# Fitting a minibinder to the S4 domain of SVR1

A protein surface that mixes hydrophobic side chains, charges and exposed backbone poses an awkward chemical problem: a partner must cover the greasy groups without leaving the polar ones buried and unpaired. The target here presented such a surface. It was the S4 RNA-binding domain of SVR1, a putative chloroplast ribosomal large subunit pseudouridine synthase from Arabidopsis thaliana.

Target sequence: QRLSKVLAAAGVASRRTSEELIFDGKVTVNGILCNTPQTRVDPSRDIIYVNGNRIPKKLPPKVYFALNKP

Starting minibinder, 92 residues: MMRYVKIIRIRSRNEKKLEEFFELLYDFFGKRLPVEEDGFWTVELPIIASNVSEKRAARIIRRVVDIYRKKIKEGLSELGNDYELRISVRKQ

The predicted pose of the binder on its target:
Amino acid sequence: QRLSKVLAAAGVASRRTSEELIFDGKVTVNGILCNTPQTRVDPSRDIIYVNGNRIPKKLPPKVYFALNKP
Amino acid sequence: MMRYVKIIRIRSRNEKKLEEFFELLYDFFGKRLPVEEDGFWTVELPIIASNVSEKRAARIIRRVVDIYRKKIKEGLSELGNDYELRISVRKQ
């Protein structure tokens, strides 16, 4: 699955903003910085960080949030 | 495609806290363990920059180094200033 789609599905940002985060070098996969939004990742196996914050392996239900974030 | 390695080296006389730090940040470092040499605990992390000029690659490198420096300083905050952190980048 494409990295940009995974970030968008995780609620990190819109798809377009997720691409910008990746292009800007703010995303690592398994400790490796890659600046390519088309990078294929498996969110259940791969460890993804955005701005130093881990993306959960399992997407939360879409209910609300006011909760946390960075 | 440009390939670099960021080299993170940390030294502190409180080696127990360094060990705990690297355990806490294991996943952040891509499940990489540090190598100790001359008191420095060192981990190397790849950077792959595709389809960019050298100028843009340099900007990406500065960004990721800043992110790692901030994250590492947060993880070592318990030590105050009782550690030495060096981050360098080497082209492969």

Nothing was measured at the bench, and all structures and effects on binding were computed predictions.

In the starting model, the binder's third strand hydrogen-bonded to the backbone of target Leu33. Its first helix lay against target Ile47, Tyr49 and Arg54, and its second ran past target Asp24, Lys26 and Gly52. Each round altered the current lead, the best design up to that point, and was judged against it.

## The strands and the second helix

In round 1, S50K was predicted to be harmless but brought no gain, so the starting design remained the current lead. Binder Ser50, in a loop, made a backbone hydrogen bond to target Asn35, and lysine did the same. A main-chain bond can be largely indifferent to the side chain attached.

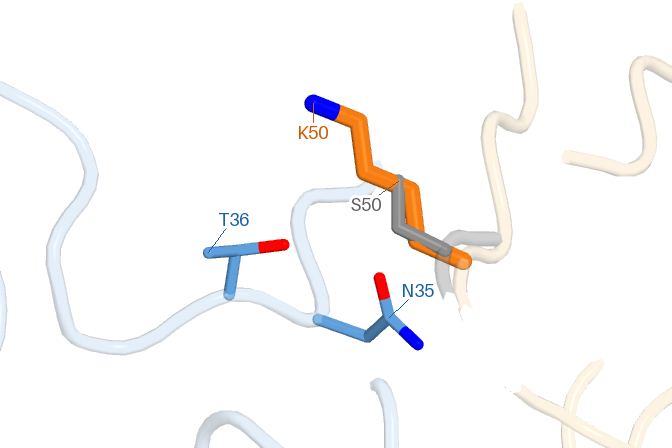
S50K beside target Asn35 and Thr36, with the old side chain gray, the new one orange and target residues blue, as in every close-up. The close-ups each come from a single predicted structure, whose polar contacts are dashed; the discussion ignores those that don't recur across predictions.

Round 2 introduced K6A, which was predicted to be helpful and was carried forward. Lys6, on the binder's first strand, had only grazed target Gly31, and alanine made no lasting contact. These contacts did not explain the gain.

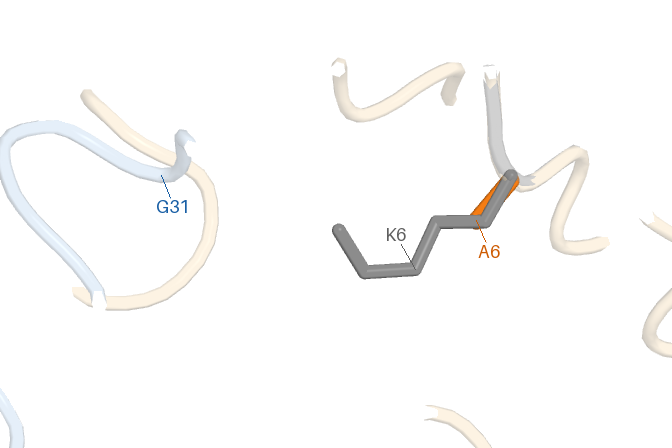
K6A near target Gly31.

Round 3 paired I48N with K71R, and the prediction was harmful. Ile48, on the binder's third strand, had rested against target Ile32; asparagine showed only a main-chain hydrogen bond to target Leu33. On the second helix, arginine preserved the bond from binder Lys71 to the backbone of target Gly52, but not the packing there. Either loss of packing could have been responsible, and neither substitution was kept.

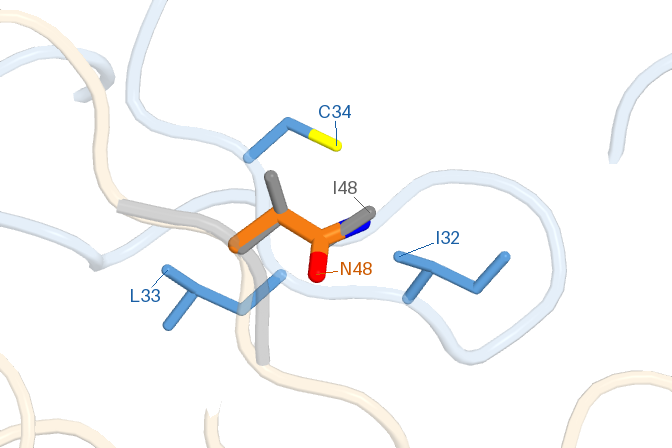
I48N with target Ile32, Leu33 and Cys34.

R63Y and K71L, in round 4, were together predicted to be very harmful. On the binder's second helix, Arg63 had formed a salt bridge with target Asp24, and Lys71 had bonded to target Gly52. The variant could not be placed reliably on the target. Tyrosine lacks the charge and leucine the side-chain donor for those interactions, so both were plausible causes.

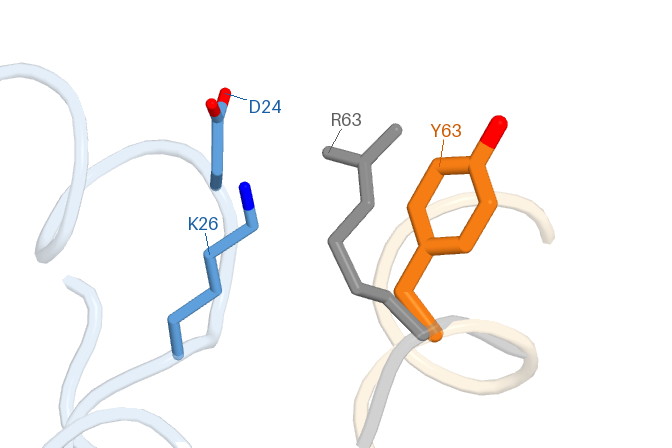
R63Y overlaid on the earlier pose, with target Asp24 and Lys26.

## The end of the first helix

Round 5 combined D27W and F28G, a pair predicted to be strongly harmful. Binder Asp27 had touched target Ile47 and formed a salt bridge with target Arg54, while binder Phe28 lay against target Tyr49. No dependable complex emerged. A charge and an aromatic contact had been removed at once, so their shares could not be separated.

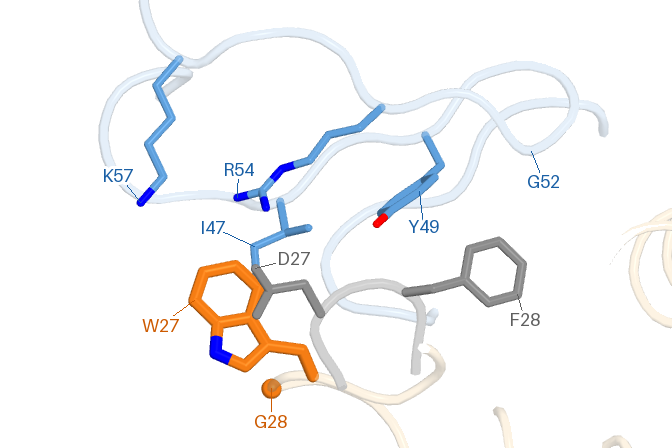
D27W and F28G on the earlier pose, near target Ile47, Tyr49 and Arg54.

F28G alone, in round 6, was also predicted to be very harmful. Even with binder Asp27 intact, the binding mode became uncertain. Glycine offers nothing to set against the ring of target Tyr49, and its flexibility may also have loosened the helix. This substitution sufficed for a large loss, leaving the effect of D27W unknown.

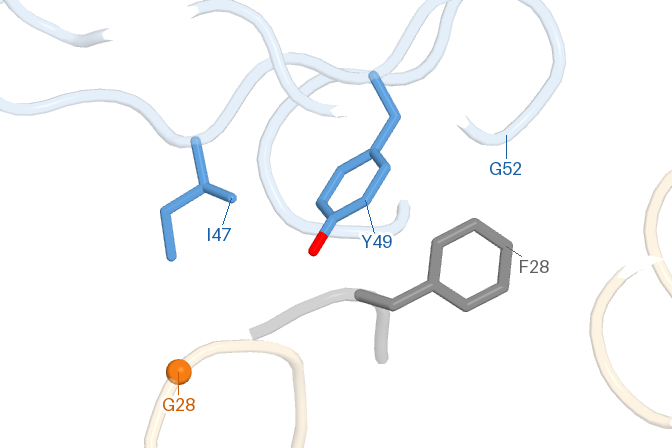
F28G on the earlier pose, with target Ile47, Tyr49 and Gly52.

## Around the target's Asn30 to Asn35 loop and Tyr49

The substitution in round 7, V64Y, was predicted to be harmful. Val64, on the binder's second helix, had packed against target Leu33. Tyrosine kept that contact and reached target Thr28 as well, so touching more of the target was no guarantee of improvement. The ring may have been too bulky for the space.

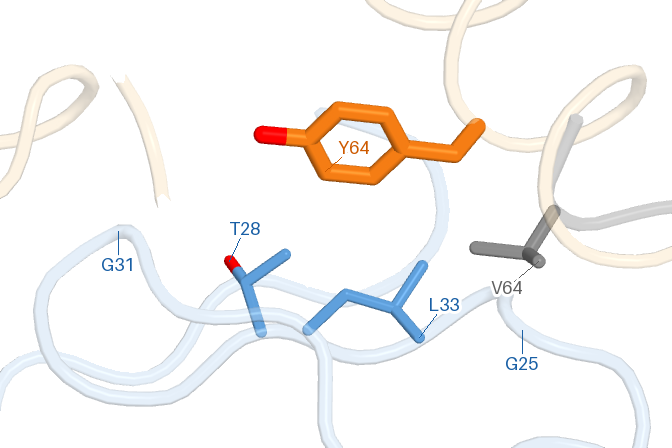
V64Y among target Gly25, Thr28, Gly31 and Leu33.

Round 8 tested L45H, with a severely harmful predicted effect. Leu45, on the binder's third strand, had scarcely reached target Gly31, yet the variant had no trustworthy placement. So faint a contact could hardly explain this; perhaps the leucine supported the binder's own fold in a way that polar histidine could not.

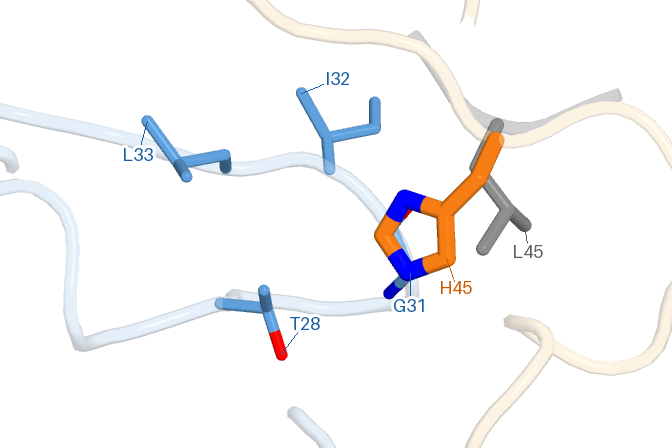
L45H near target Thr28, Gly31, Ile32 and Leu33.

Y4W and R32P came together in round 9 and were predicted to be highly harmful. Tyr4, on the binder's first strand, had no persistent target contact, whereas binder Arg32, in a loop, hydrogen-bonded to the backbone of target Asn30. The new complex was unresolved. Proline cannot donate that bond and restricts loop shape, although the tryptophan could also have contributed.

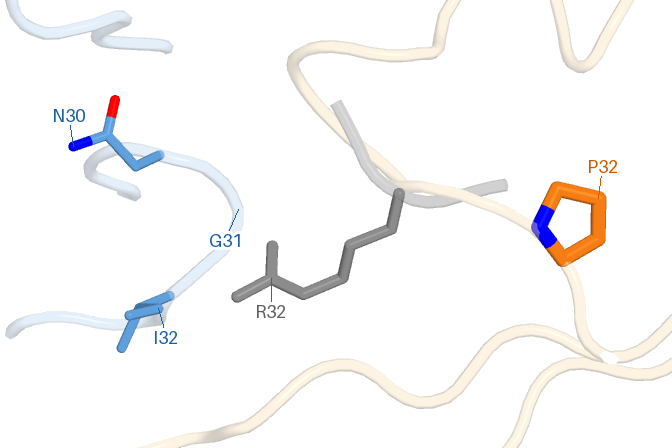
R32P on the earlier pose, beside target Asn30, Gly31 and Ile32.

For round 10, the set F29Y, G30E, L45Y and I60S was predicted to be very harmful. Binder Phe29, Gly30 and Leu45 had all skimmed target Gly31, and Ile60, on the second helix, had covered target Leu33. With no reliable structure for the variant, crowding near the target glycine and loss of hydrophobic cover both remained possible explanations.

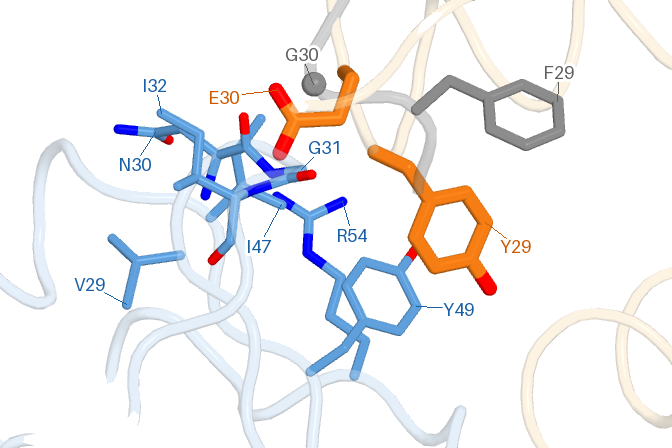
F29Y and G30E on the earlier pose, near target Asn30, Gly31 and Tyr49.

Round 11 joined F28S to K71R, again with a strongly harmful prediction. Binder Phe28 had met target Tyr49 and binder Lys71 target Gly52, but their replacements could not be positioned with confidence. Loss of the ring was the likelier cause, given round 6, though K71R was never tested alone.

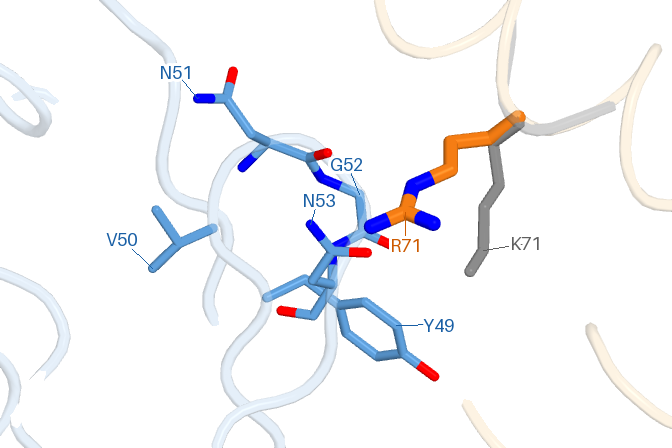
K71R on the earlier pose, with target Tyr49 through Asn53.

In round 12, F29L, L45G, I47A and I48V were collectively predicted to be severely harmful. Binder Ile47 and Ile48 had packed against target Leu33 and Ile32, respectively, while the other two residues brushed target Gly31. Every substitution shrank a hydrophobic side chain, and no convincing complex remained. The trimming may have hollowed out both the interface and the binder's core.

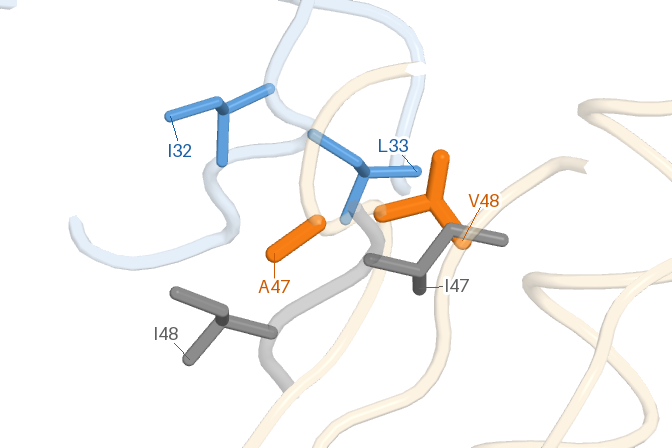
I48V and I47A on the earlier pose, against target Ile32 and Leu33.

F28W, the only substitution in round 13, was predicted to be very harmful. Binder Phe28's contact with target Tyr49 gave way to an uncertain pose, even though tryptophan is also aromatic. Alongside the glycine and serine variants, this suggested a need for phenylalanine's particular size and shape.

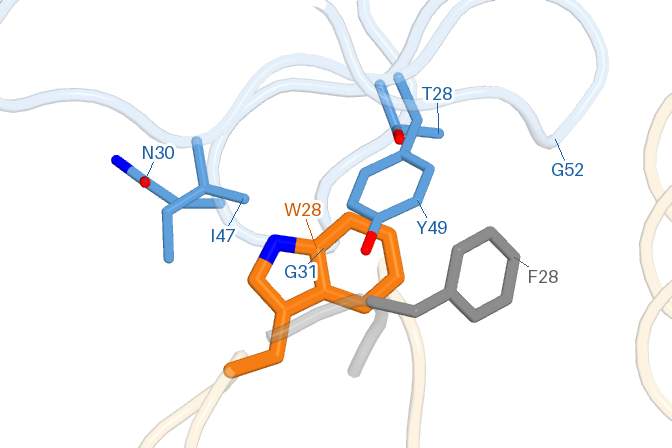
F28W on the earlier pose, with target Thr28, Ile47 and Tyr49 among its neighbours.

Round 14 made R32K and I47V, which were predicted to be highly harmful. Binder Arg32 had reached the backbone of target Asn30, and binder Ile47 had leaned on target Leu33; the variant found no settled position. Both replacements preserve chemical character but shorten the side chain, so reach may have mattered at either site.

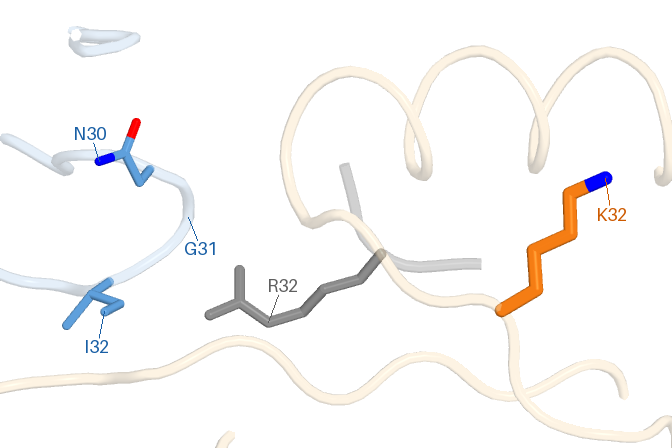
R32K on the earlier pose, near target Asn30, Gly31 and Ile32.

P46V followed in round 15, and its predicted effect was strongly harmful. Pro46, on the binder's third strand, had packed against target Ile32 and shared a main-chain hydrogen bond with target Leu33. Valine normally suits strands, yet it yielded no credible pose. Proline's ring may have held the backbone in the shape needed for pairing.

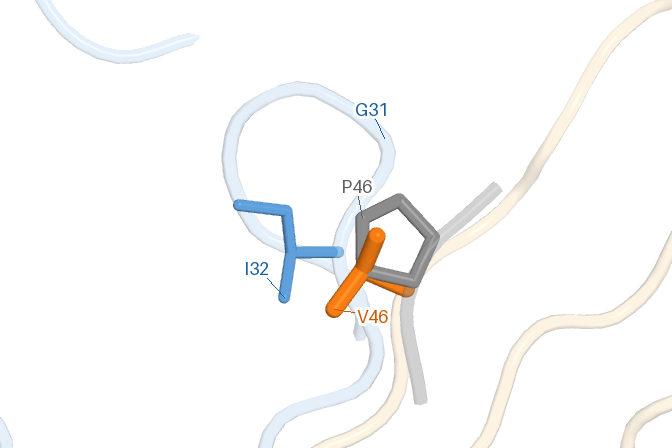
P46V on the earlier pose, beside target Gly31 and Ile32.

## The polar flanks and the target's C-terminal segment

Round 16 brought K31R and R63N, which were predicted to be very helpful and entered the current lead. In the binder's loop, Arg31 maintained lysine's packing against target Ile47, despite lying near the positive charge of target Arg54. On the second helix, Arg63 had paired with target Asp24 but also sat close to positively charged target Lys26. Asn63 instead hydrogen-bonded to the backbone of Asp24.

Relief of repulsion may have helped. Uncharged tyrosine had accompanied a large loss in round 4, however, so asparagine's small size and backbone bond might also have mattered. Neither round isolated position 63.

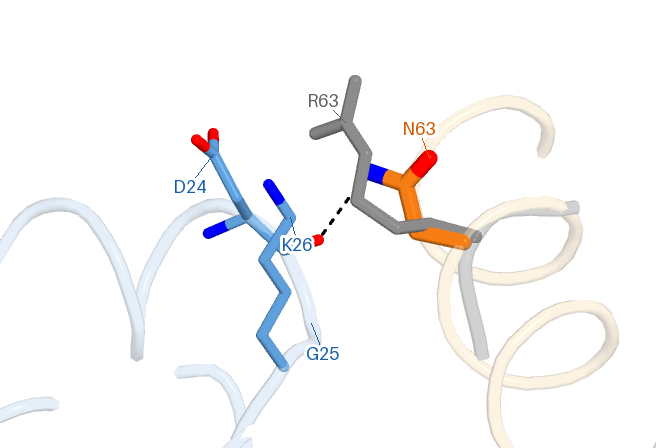
R63N with target Asp24, Gly25 and Lys26.

G30N, R31I, P46L and A49H made up round 17 and were predicted to be very harmful. Binder Arg31 and Pro46 had packed against target Ile47 and Ile32, respectively; binder Gly30 had lightly touched target Asn30 and Gly31, and binder Ala49 target Asn35. The variant's placement was unreliable. Losing the proline echoed round 15, but the other substitutions could not be cleared.

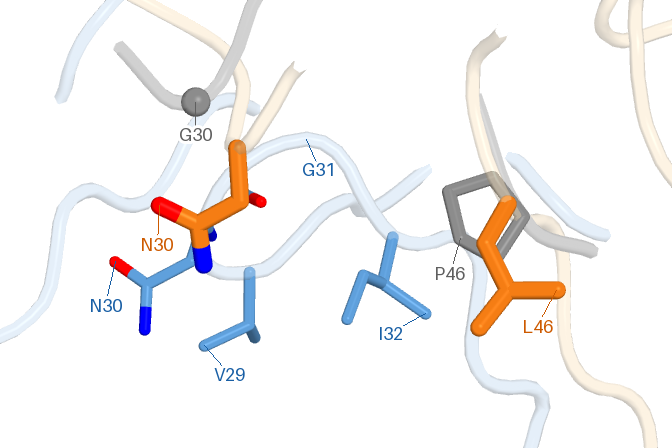
G30N and P46L on the earlier pose, along target Val29 through Ile32.

In round 18, the combination A6K, E36F, A49L and V64N was predicted to be helpful and became the current lead. On the binder's second strand, Glu36 had made no stable contact, whereas Phe36 lay against target Lys69 and Pro70, whose methylene groups can suit an aromatic ring. Binder Leu49 turned alanine's glancing touch on target Asn35 into packing. Binder Asn64 retained valine's contact with target Leu33 and added a hydrogen bond to the backbone of target Gly25, without the bulk of the tyrosine tried earlier. The restored Lys6 had no regular target partner.

Elsewhere, binder Phe28 gained a backbone hydrogen bond to target Tyr49, binder Tyr68 met target Thr28, and binder Ile60 shifted from target Leu33 to Asp24. The gain could not be assigned to any single substitution.

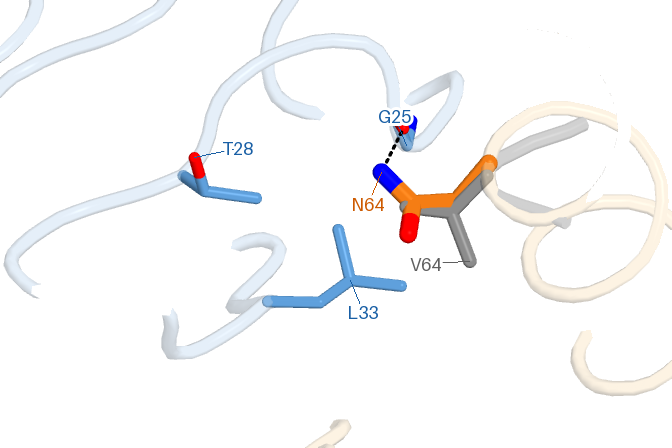
V64N with target Gly25, Thr28 and Leu33, the old binder overlaid on the new pose.

Round 19 tried E19M with I48L, a pair predicted to be harmless but no improvement, and the current lead stood. Glu19, on the binder's first helix, had touched target Leu67, and methionine lost that contact. Binder Leu48 reproduced isoleucine's packing on target Ile32 and its main-chain bond to target Leu33. The salt bridge between binder Arg59 and target Asp24 also disappeared, with little apparent net cost.

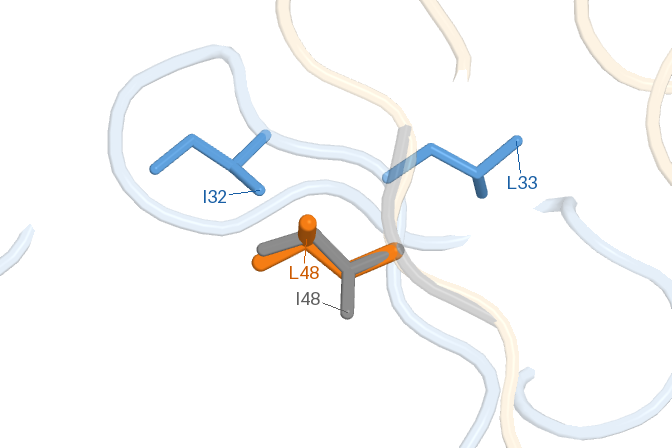
I48L against target Ile32 and Leu33.

## What the target wanted from a binder

The best design overall came from round 18: MMRYVKIIRIRSRNEKKLEEFFELLYDFFGRRLPVFEDGFWTVELPIILSNVSEKRAARIIRNNVDIYRKKIKEGLSELGNDYELRISVRKQ

It differed from the start by K31R, E36F, A49L, R63N and V64N, position 6 having returned to lysine. It was predicted to be far better than the starting design, with a confidently modelled interface.

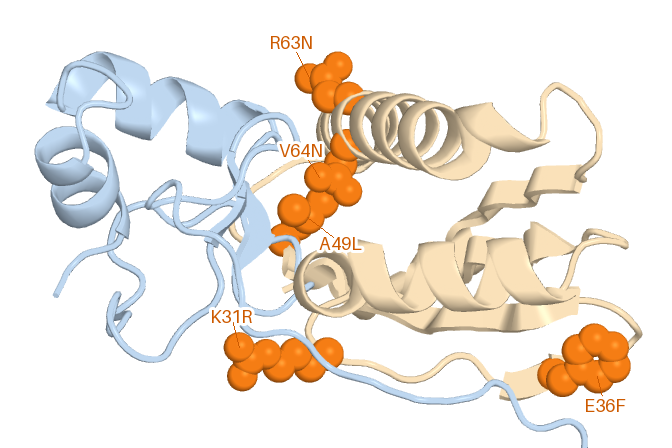
The whole final complex, with the target pale blue, the binder pale orange and side chains that differ from the start as orange spheres.

The predictions favored a binder strand paired with the target's backbone and covering target Ile32 and Leu33. That meant proline at binder position 46, isoleucine retained at 47, and isoleucine or leucine at 48. They also favored binder Phe28 against target Tyr49, and binder Leu45 despite its slight contact. Single substitutions supported the choices at 28, 45 and 46 most directly. Binder Asp27, Arg32 and Lys71 supplied polar links to target Arg54, Asn30 and Gly52, but were only changed in combinations.

Near target Asp24, Gly25 and Lys26, the preferred designs carried compact, neutral asparagines at binder positions 63 and 64, bonded to the target's backbone. Binder Arg31, Leu49 and Phe36 also arrived within favorable groups, the last joining binder Phe22, Tyr26 and Trp41 along the target's C-terminal segment.

The predictions disfavored shrinking or enlarging binder Phe28, replacing Pro46, putting histidine at 45 or tyrosine at 64, and trimming several hydrophobic side chains in and around the third strand at once.